The target is a LysM peptidoglycan-binding domain-containing protein from Chloroflexota.

Target sequence: MEEKERQAEAAAREEAAEVESRRTYAAEAKAAAAGRTYVVKSGDTLSGIALDMYGDAGRWPEIFEANKDKIKDPNLIYPGQELRIP

Starting binder: QSAMERMVRKLARLAKERILEAIRTGSPEADQLALNAIINMIPLAEKYDDEAIKEVLEVAREYLRARQ

Predicted structure:
């Protein structure tokens, strides 16, 4: 079953690569999936944001990893900062 | 999974540094970082069985007790 699944995925990629209109659609879908952001409020912590956005405060390292270009210390975030929520 | 566990251990080490720094300096800025670090580490302590996290919680308990 898993071996047939891998072969099916390879064939699907070949088909998708051929269809130019599906390439445009795929690019638009990826942009939308990237798209959640959160603007930091006074008093926020990454764990509080993870609780609000995921229902799981323990997922905050995922937010930190997605924003390492902006955040050096995960315990120091600033109101107005725009964070990617992966 | 191993990469996430290594990241969590690194985050715990940083949290401990922030708490110890607050104990040493007592500045309002260091206190705020220490409090944020404690808040962030508590949910990780629920997900991971890691000695670095346990050390953070012990230092945090001492720090919070001393503030009363």
């Amino acid at each position: 079953m898993e071996e047939k699944e891998r072969q099916a995925e390879a064939a699907a990629r070949e088909e998708a690569a051929e269809v130019e209109s599906r390439r445009t659609y795929a690019a638009e879908a990826k942009a939308a999936a990237a798209g959640r952001t959160y603007v930091v409020k006074s008093g926020d912590t990454l764990s509080g944001i993870a609780l609000d956005m995921y229902g799981d405060a323990g997922r905050w390292p995922e937010i930190f990893e997605a924003n390492k270009d902006k955040i050096k210390d995960p315990n120091l975030i600033y109101p107005g900062q725009e964070l990617r929520i992966p | 999974q191993s990469a996430m566990e290594r990241m969590v251990r690194k985050l715990a080490r940083l949290a401990k540094e922030r708490i110890l720094e607050a104990i040493r300096t007592g500045s309002p800025e260091a206190d705020q970082l220490a409090l944020n670090a404690i808040i962030n580490m508590i949910p990780l302590a629920e997900k991971y069985d890691d000695e670095a996290i346990k050390e953070v919680l012990e230092v945090a308990r001492e720090y919070l007790r001393a503030r009363q």

All structures and binding effects described here are computed predictions, and none has been measured.

The first round applies I39T+N40E to the starting binder, which serves as the reference, and predicted binding is far weaker. In the reference, Ile39 on the binder's second helix rests against target Thr45, and its backbone hydrogen-bonds to target Ser47. Binder Asn40 hydrogen-bonds to the target's Ser47, Asn75 and Pro74 backbone, and meets target Trp60 through both packing and a backbone hydrogen bond. The variant has no reliable bound arrangement. A longer, charged glutamate probably cannot replace an amide that both donates and accepts hydrogen bonds, although either edit could be responsible.

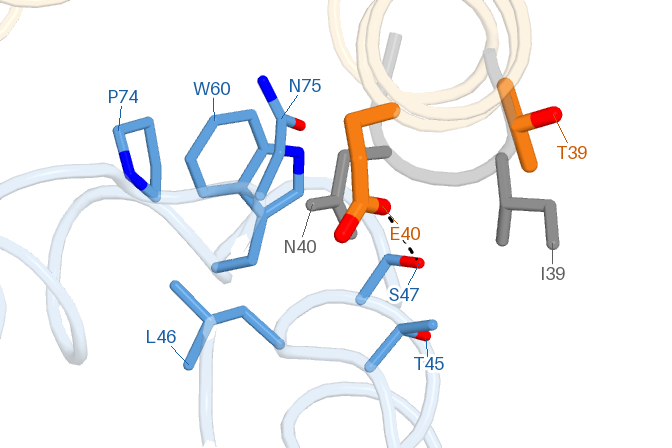
The I39T+N40E edits, with old side chains in gray, new ones in orange, and target residues including Thr45, Ser47, Trp60 and Asn75 in blue. The close-ups each come from a single predicted structure, whose polar contacts are dashed; the description keeps to bonds found in a majority of the models.

With L11M, on the binder's first helix, the design underperforms in silico. Leu11 lies against a hydrophobic patch formed by target Trp60, Pro61 and Phe64. Methionine still touches the aromatic rings but loses Pro61, which suggests that branched leucine fills this surface better than a flexible, unbranched chain.

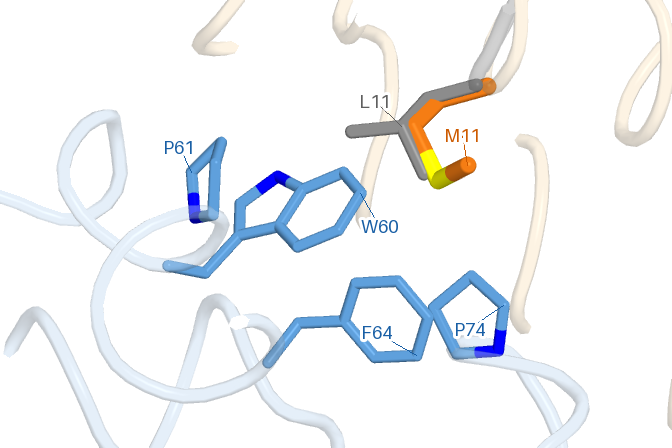
L11M beside target Trp60, Pro61, Phe64 and Pro74.

R18E+L33F is predicted to diminish binding greatly. Binder Arg18 forms a salt bridge with target Asp73, whereas glutamate brings a like charge close to that aspartate while gaining a hydrogen bond to target Asn75. Binder Leu33 touches target Asn75 and Leu76, and phenylalanine retains only Leu76. Charge repulsion is a plausible cause, but its effect cannot be separated from that of the aromatic ring.

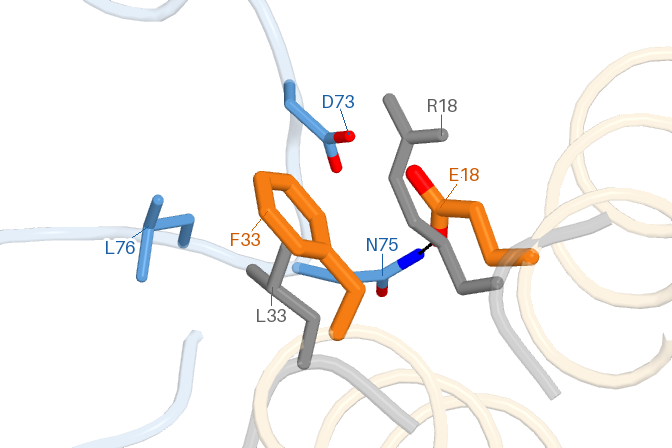
R18E+L33F with target Asp73, Asn75 and Leu76.

The next round tests A37E, and the modelled interface deteriorates sharply. Binder Ala37 sits against target Asn75. Glutamate keeps that contact and adds a hydrogen bond, but places its charge near target Asp73. Elsewhere, binder Leu11, Leu14 and Leu33 lose touch with target Pro61, Pro74 and Asn75, respectively, as though the binder shifts to accommodate the larger, charged group.

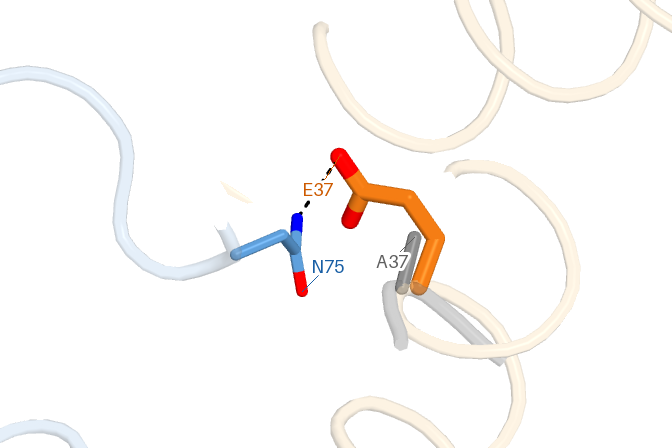
A37E next to target Asn75.

Under N36S+L44D, predicted binding is greatly reduced. Binder Asn36 lies against target Thr45 and Asn75 and hydrogen-bonds to the latter's backbone, while binder Leu44 covers target Gly58, Trp60 and Pro61. The edited binder cannot be placed on the target with confidence. Serine may be too short to make the hydrogen bond, and aspartate would be costly to bury on a nonpolar surface.

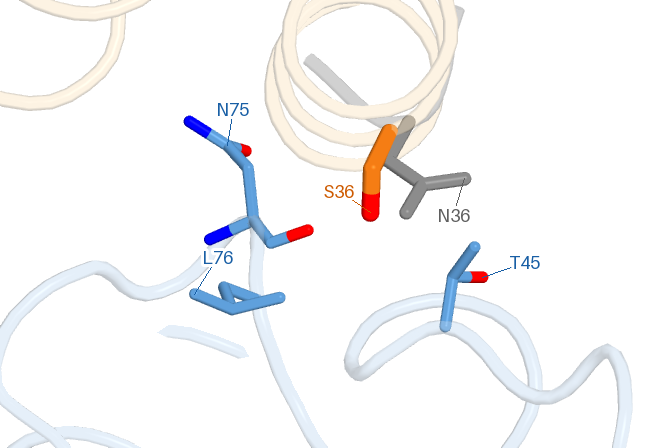
N36S, overlaid on the reference pose, with target Thr45, Asn75 and Leu76.

L11K underperforms by a wide margin in silico. The contacts of binder Leu11 with target Trp60, Pro61 and Phe64 give way to a complex of uncertain geometry. The likely difficulty is that lysine lacks leucine's branched shape and must shed water from its charged tip to occupy this hydrophobic patch.

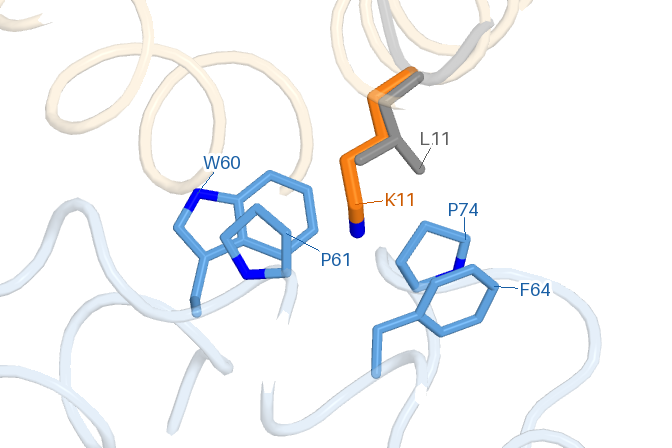
L11K superimposed on the reference pose, near target Trp60, Pro61, Phe64 and Pro74.

When N40F is introduced alone, predicted binding is much weaker. No dependable binding mode emerges to compare with that of Asn40. A phenyl ring cannot reproduce the amide's hydrogen bonds around target Ser47, Pro74 and Asn75, and it may be too bulky for the space. Even with target Trp60 alongside, the site appears to call for precise polar recognition.

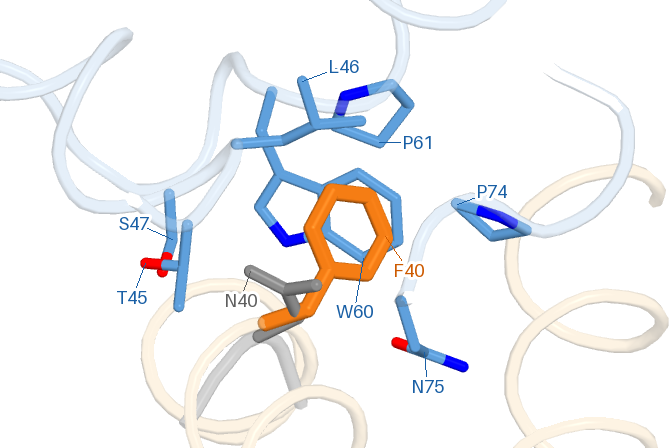
N40F laid onto the reference pose among target residues including Ser47, Trp60, Pro74 and Asn75.

A37L+K47I follows, and the modelled interface deteriorates severely. In the reference, binder Ala37 meets target Asn75, and binder Lys47 pairs with the charge of target Asp56 while leaning on target Gly58. The variant's position on the target is unresolved. Leucine may crowd the space that alanine occupies, and isoleucine cannot form the salt bridge, but their shares in the loss are unknown.

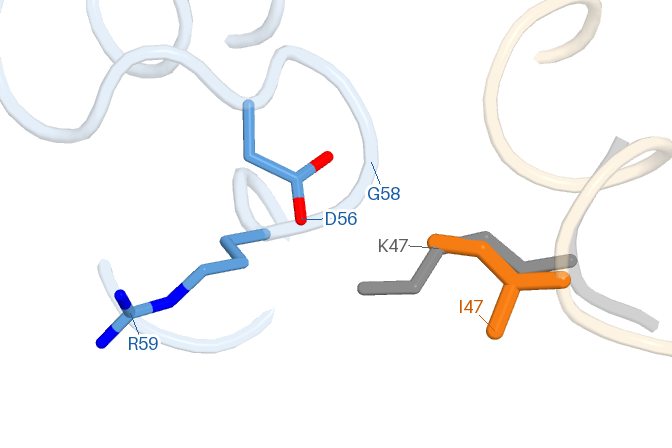
K47I with target Asp56, Gly58 and Arg59.

For M7R+L44V, predicted binding is again far weaker than for the reference. Binder Met7 originally contacts target Glu65, and binder Leu44 spans target Gly58, Trp60 and Pro61. Arginine might be expected to pair with that glutamate, but there is no trustworthy pose to show it. Valine's shorter reach could leave the nonpolar surface poorly covered, though neither edit is isolated here.

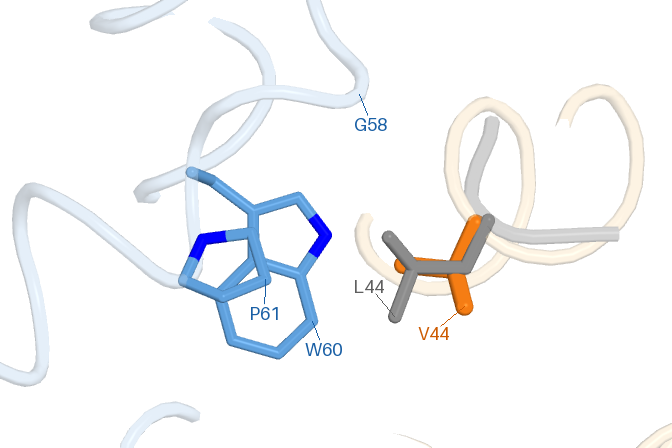
L44V placed on the reference pose, facing target Gly58, Trp60 and Pro61.

The pair N40T+P43I is predicted to diminish binding substantially. Binder Asn40 links target Ser47 and Trp60 with the loop bearing target Pro74 and Asn75, and binder Pro43 rests on target Ala57. With both replaced, the model finds no convincing complex. Threonine is polar but probably lacks the reach and geometry of the amide, while isoleucine could alter the local shape of the helix.

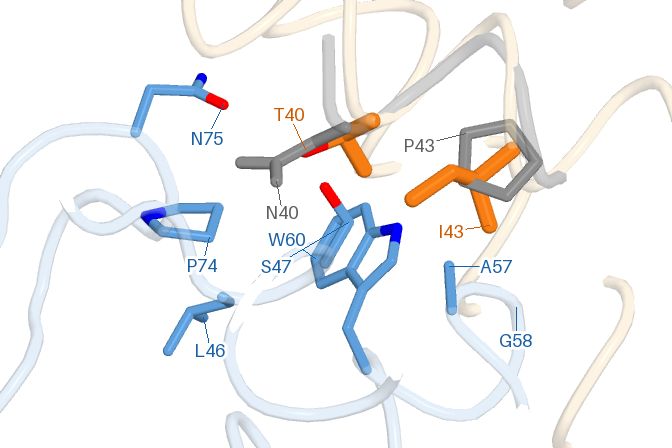
N40T+P43I overlaid on the reference pose, with target residues including Ser47, Ala57, Trp60 and Asn75.

With A37K, predicted binding is sharply reduced. The small contact between binder Ala37 and target Asn75 has no clear successor, because the variant's placement is uncertain. A positive charge might seem to suit nearby target Asp73, yet lysine and glutamate both fare badly here, as does the pair of edits containing leucine. The simplest inference is that the position has little room.

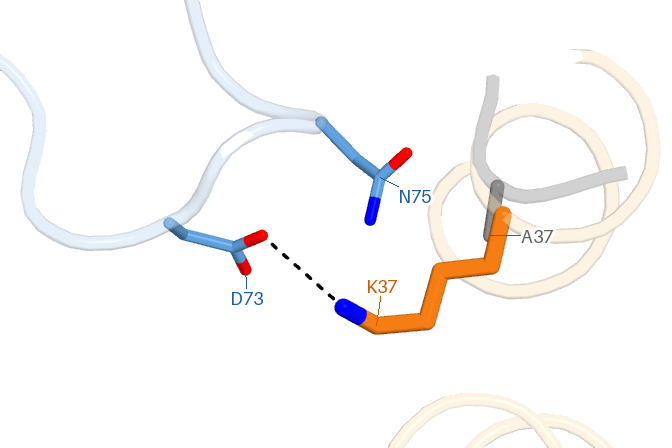
A37K near target Asp73 and Asn75.

In the round that makes N36L, the modelled interface deteriorates markedly. Leucine only grazes target Thr45 and Asn75 and cannot make asparagine's hydrogen bond to the Asn75 backbone. Binder Ala37 also parts from target Asn75, and binder Ile39 from target Thr45 and Ser47. Since the old and new side chains are similar in size, the amide itself seems to help seat this stretch of helix.

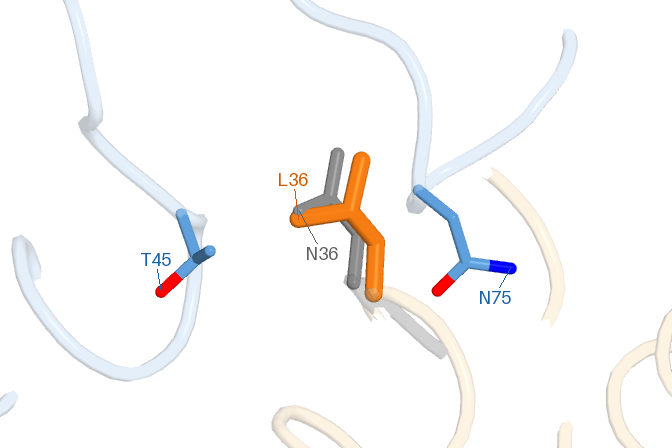
N36L with target Thr45 and Asn75.

L44Q heavily underperforms the reference in silico. Glutamine keeps leucine's contacts with target Trp60 and Pro61 and trades packing against target Gly58 for a hydrogen bond to its backbone. The backbone bond from binder Ile39 to target Ser47 also disappears. The new hydrogen bond probably does not repay the cost of putting a polar amide on a hydrophobic surface.

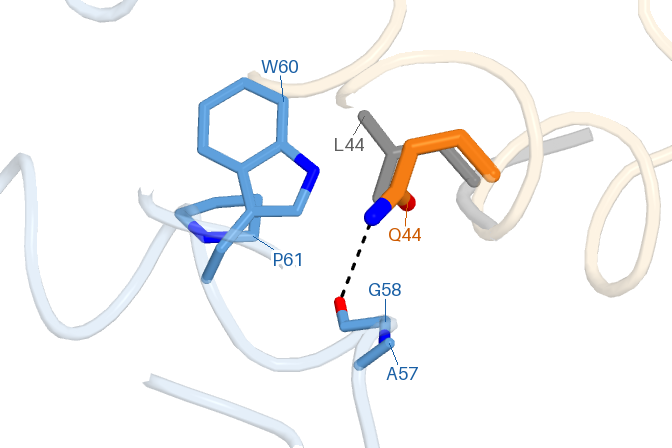
L44Q beside target Ala57, Gly58, Trp60 and Pro61.

With A3P+L33I, predicted binding is stronger, and this design becomes the reference. Binder position 3 has no persistent target contact as either alanine or proline. Binder Ile33 keeps target Leu76 but gives up target Asn75, and the backbone bond between binder Ile39 and target Ser47 is lost, so neither interaction appears indispensable. The contacts do not explain the gain, and neither edit can be credited alone.

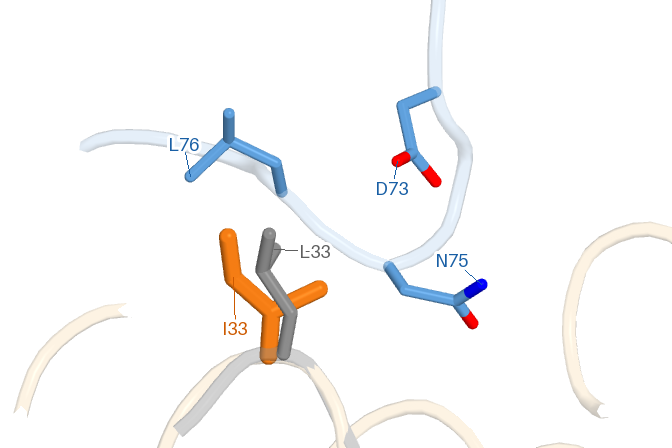
L33I with target Asp73, Asn75 and Leu76.

I39K, added to that design, is predicted to boost binding and is carried forward with A3P+L33I in the new reference. Lysine lies against target Thr45 as isoleucine does, and the backbone hydrogen bond to target Ser47 returns. No salt bridge appears. Its methylene chain may supply the packing while the charged end stays in water, perhaps letting the backbone settle more favorably.

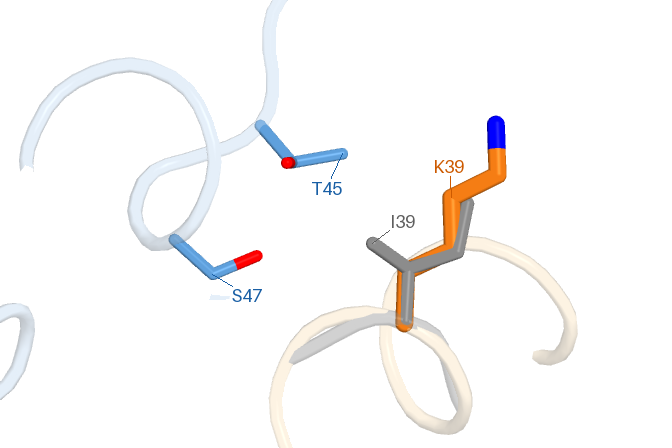
I39K next to target Thr45 and Ser47.

Against this reference, I33E+L44Q leaves predicted binding greatly reduced. Binder Glu33 still touches target Leu76, now setting a charged residue against a hydrocarbon side chain. Binder Gln44 again bonds to the backbone of target Gly58 and contacts target Trp60 and Pro61. Given its earlier result alone, L44Q could account for the decline, so the cost of I33E remains uncertain.

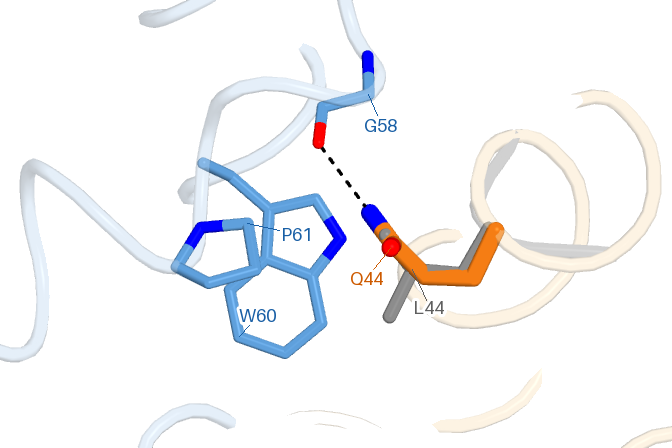
L44Q with target Gly58, Trp60 and Pro61.

After L11D+R18G, the modelled interface deteriorates drastically, leaving no well-defined complex. Aspartate offers a short, charged group where binder Leu11 covers target Trp60, Pro61 and Phe64. Glycine removes the salt bridge from binder Arg18 to target Asp73 and may also loosen the helix. Both edits plausibly contribute.

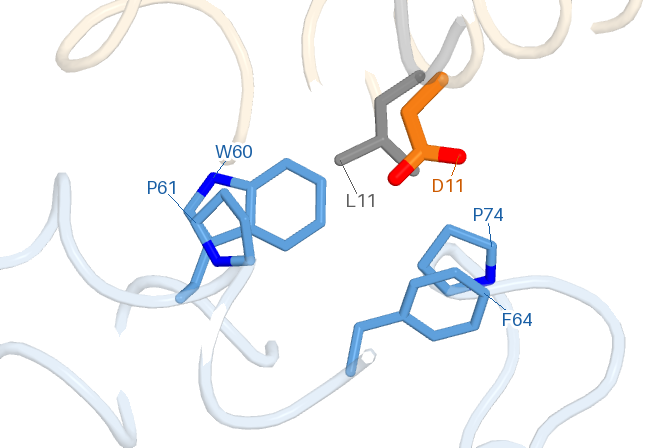
L11D superimposed on the reference pose, with target Trp60, Pro61, Phe64 and Pro74.

M4L+R18K underperforms in silico and is not retained. Binder Met4 only brushes target Pro61 and Glu62, and leucine makes no lasting contact there. Binder Lys18 preserves the salt bridge to target Asp73. Arginine's broader guanidinium group may engage that aspartate better, or the light methionine contact may matter; the paired edits leave this open.

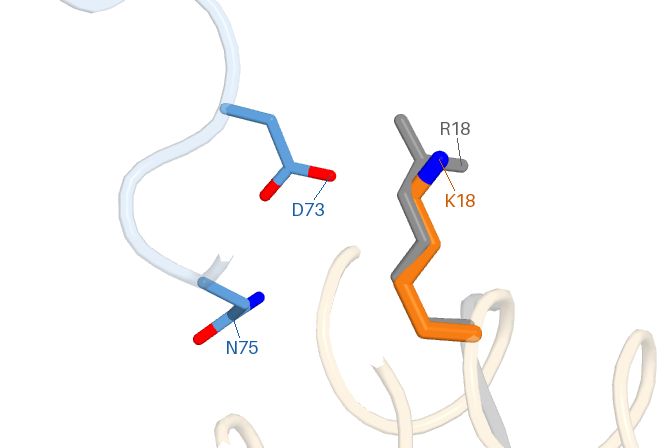
R18K near target Asp73 and Asn75.

The best design overall carries A3P+L33I+I39K. It far outperforms the starting binder in silico, and its interface is predicted with confidence.

Final binder: QSPMERMVRKLARLAKERILEAIRTGSPEADQIALNAIKNMIPLAEKYDDEAIKEVLEVAREYLRARQ

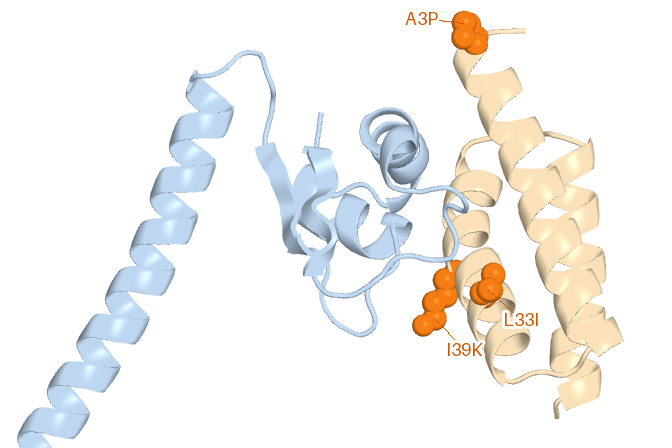
The whole final complex, with the target in pale blue, the binder in pale orange, and the side chains introduced by A3P+L33I+I39K as orange spheres.

For this target, the predictions favor a binder that sets precise polar contacts beside a hydrophobic patch. Asparagine is preferred at binder positions 36 and 40, where Asn36 bonds to the backbone of target Asn75 and Asn40 engages target Ser47, Trp60, Pro74 and Asn75. Leucine is preferred at binder positions 11 and 44, which together cover target Gly58, Trp60, Pro61 and Phe64. Binder position 37 appears best kept as small as alanine.

Around this core, the favored design pairs binder Arg18 with target Asp73 and binder Lys47 with target Asp56, although neither salt bridge is tested alone. Binder Met7, Leu14, Ile33 and Pro43 supply further packing, and lysine is preferred to isoleucine at binder position 39, beside target Thr45. The predictions argue against polar or charged groups on the hydrophobic patch, acidic groups near target Asp73, bulk at binder position 37, and replacement of either key asparagine. In these models, an added hydrogen bond does not make up for a side chain whose size, charge or polarity is at odds with its surroundings.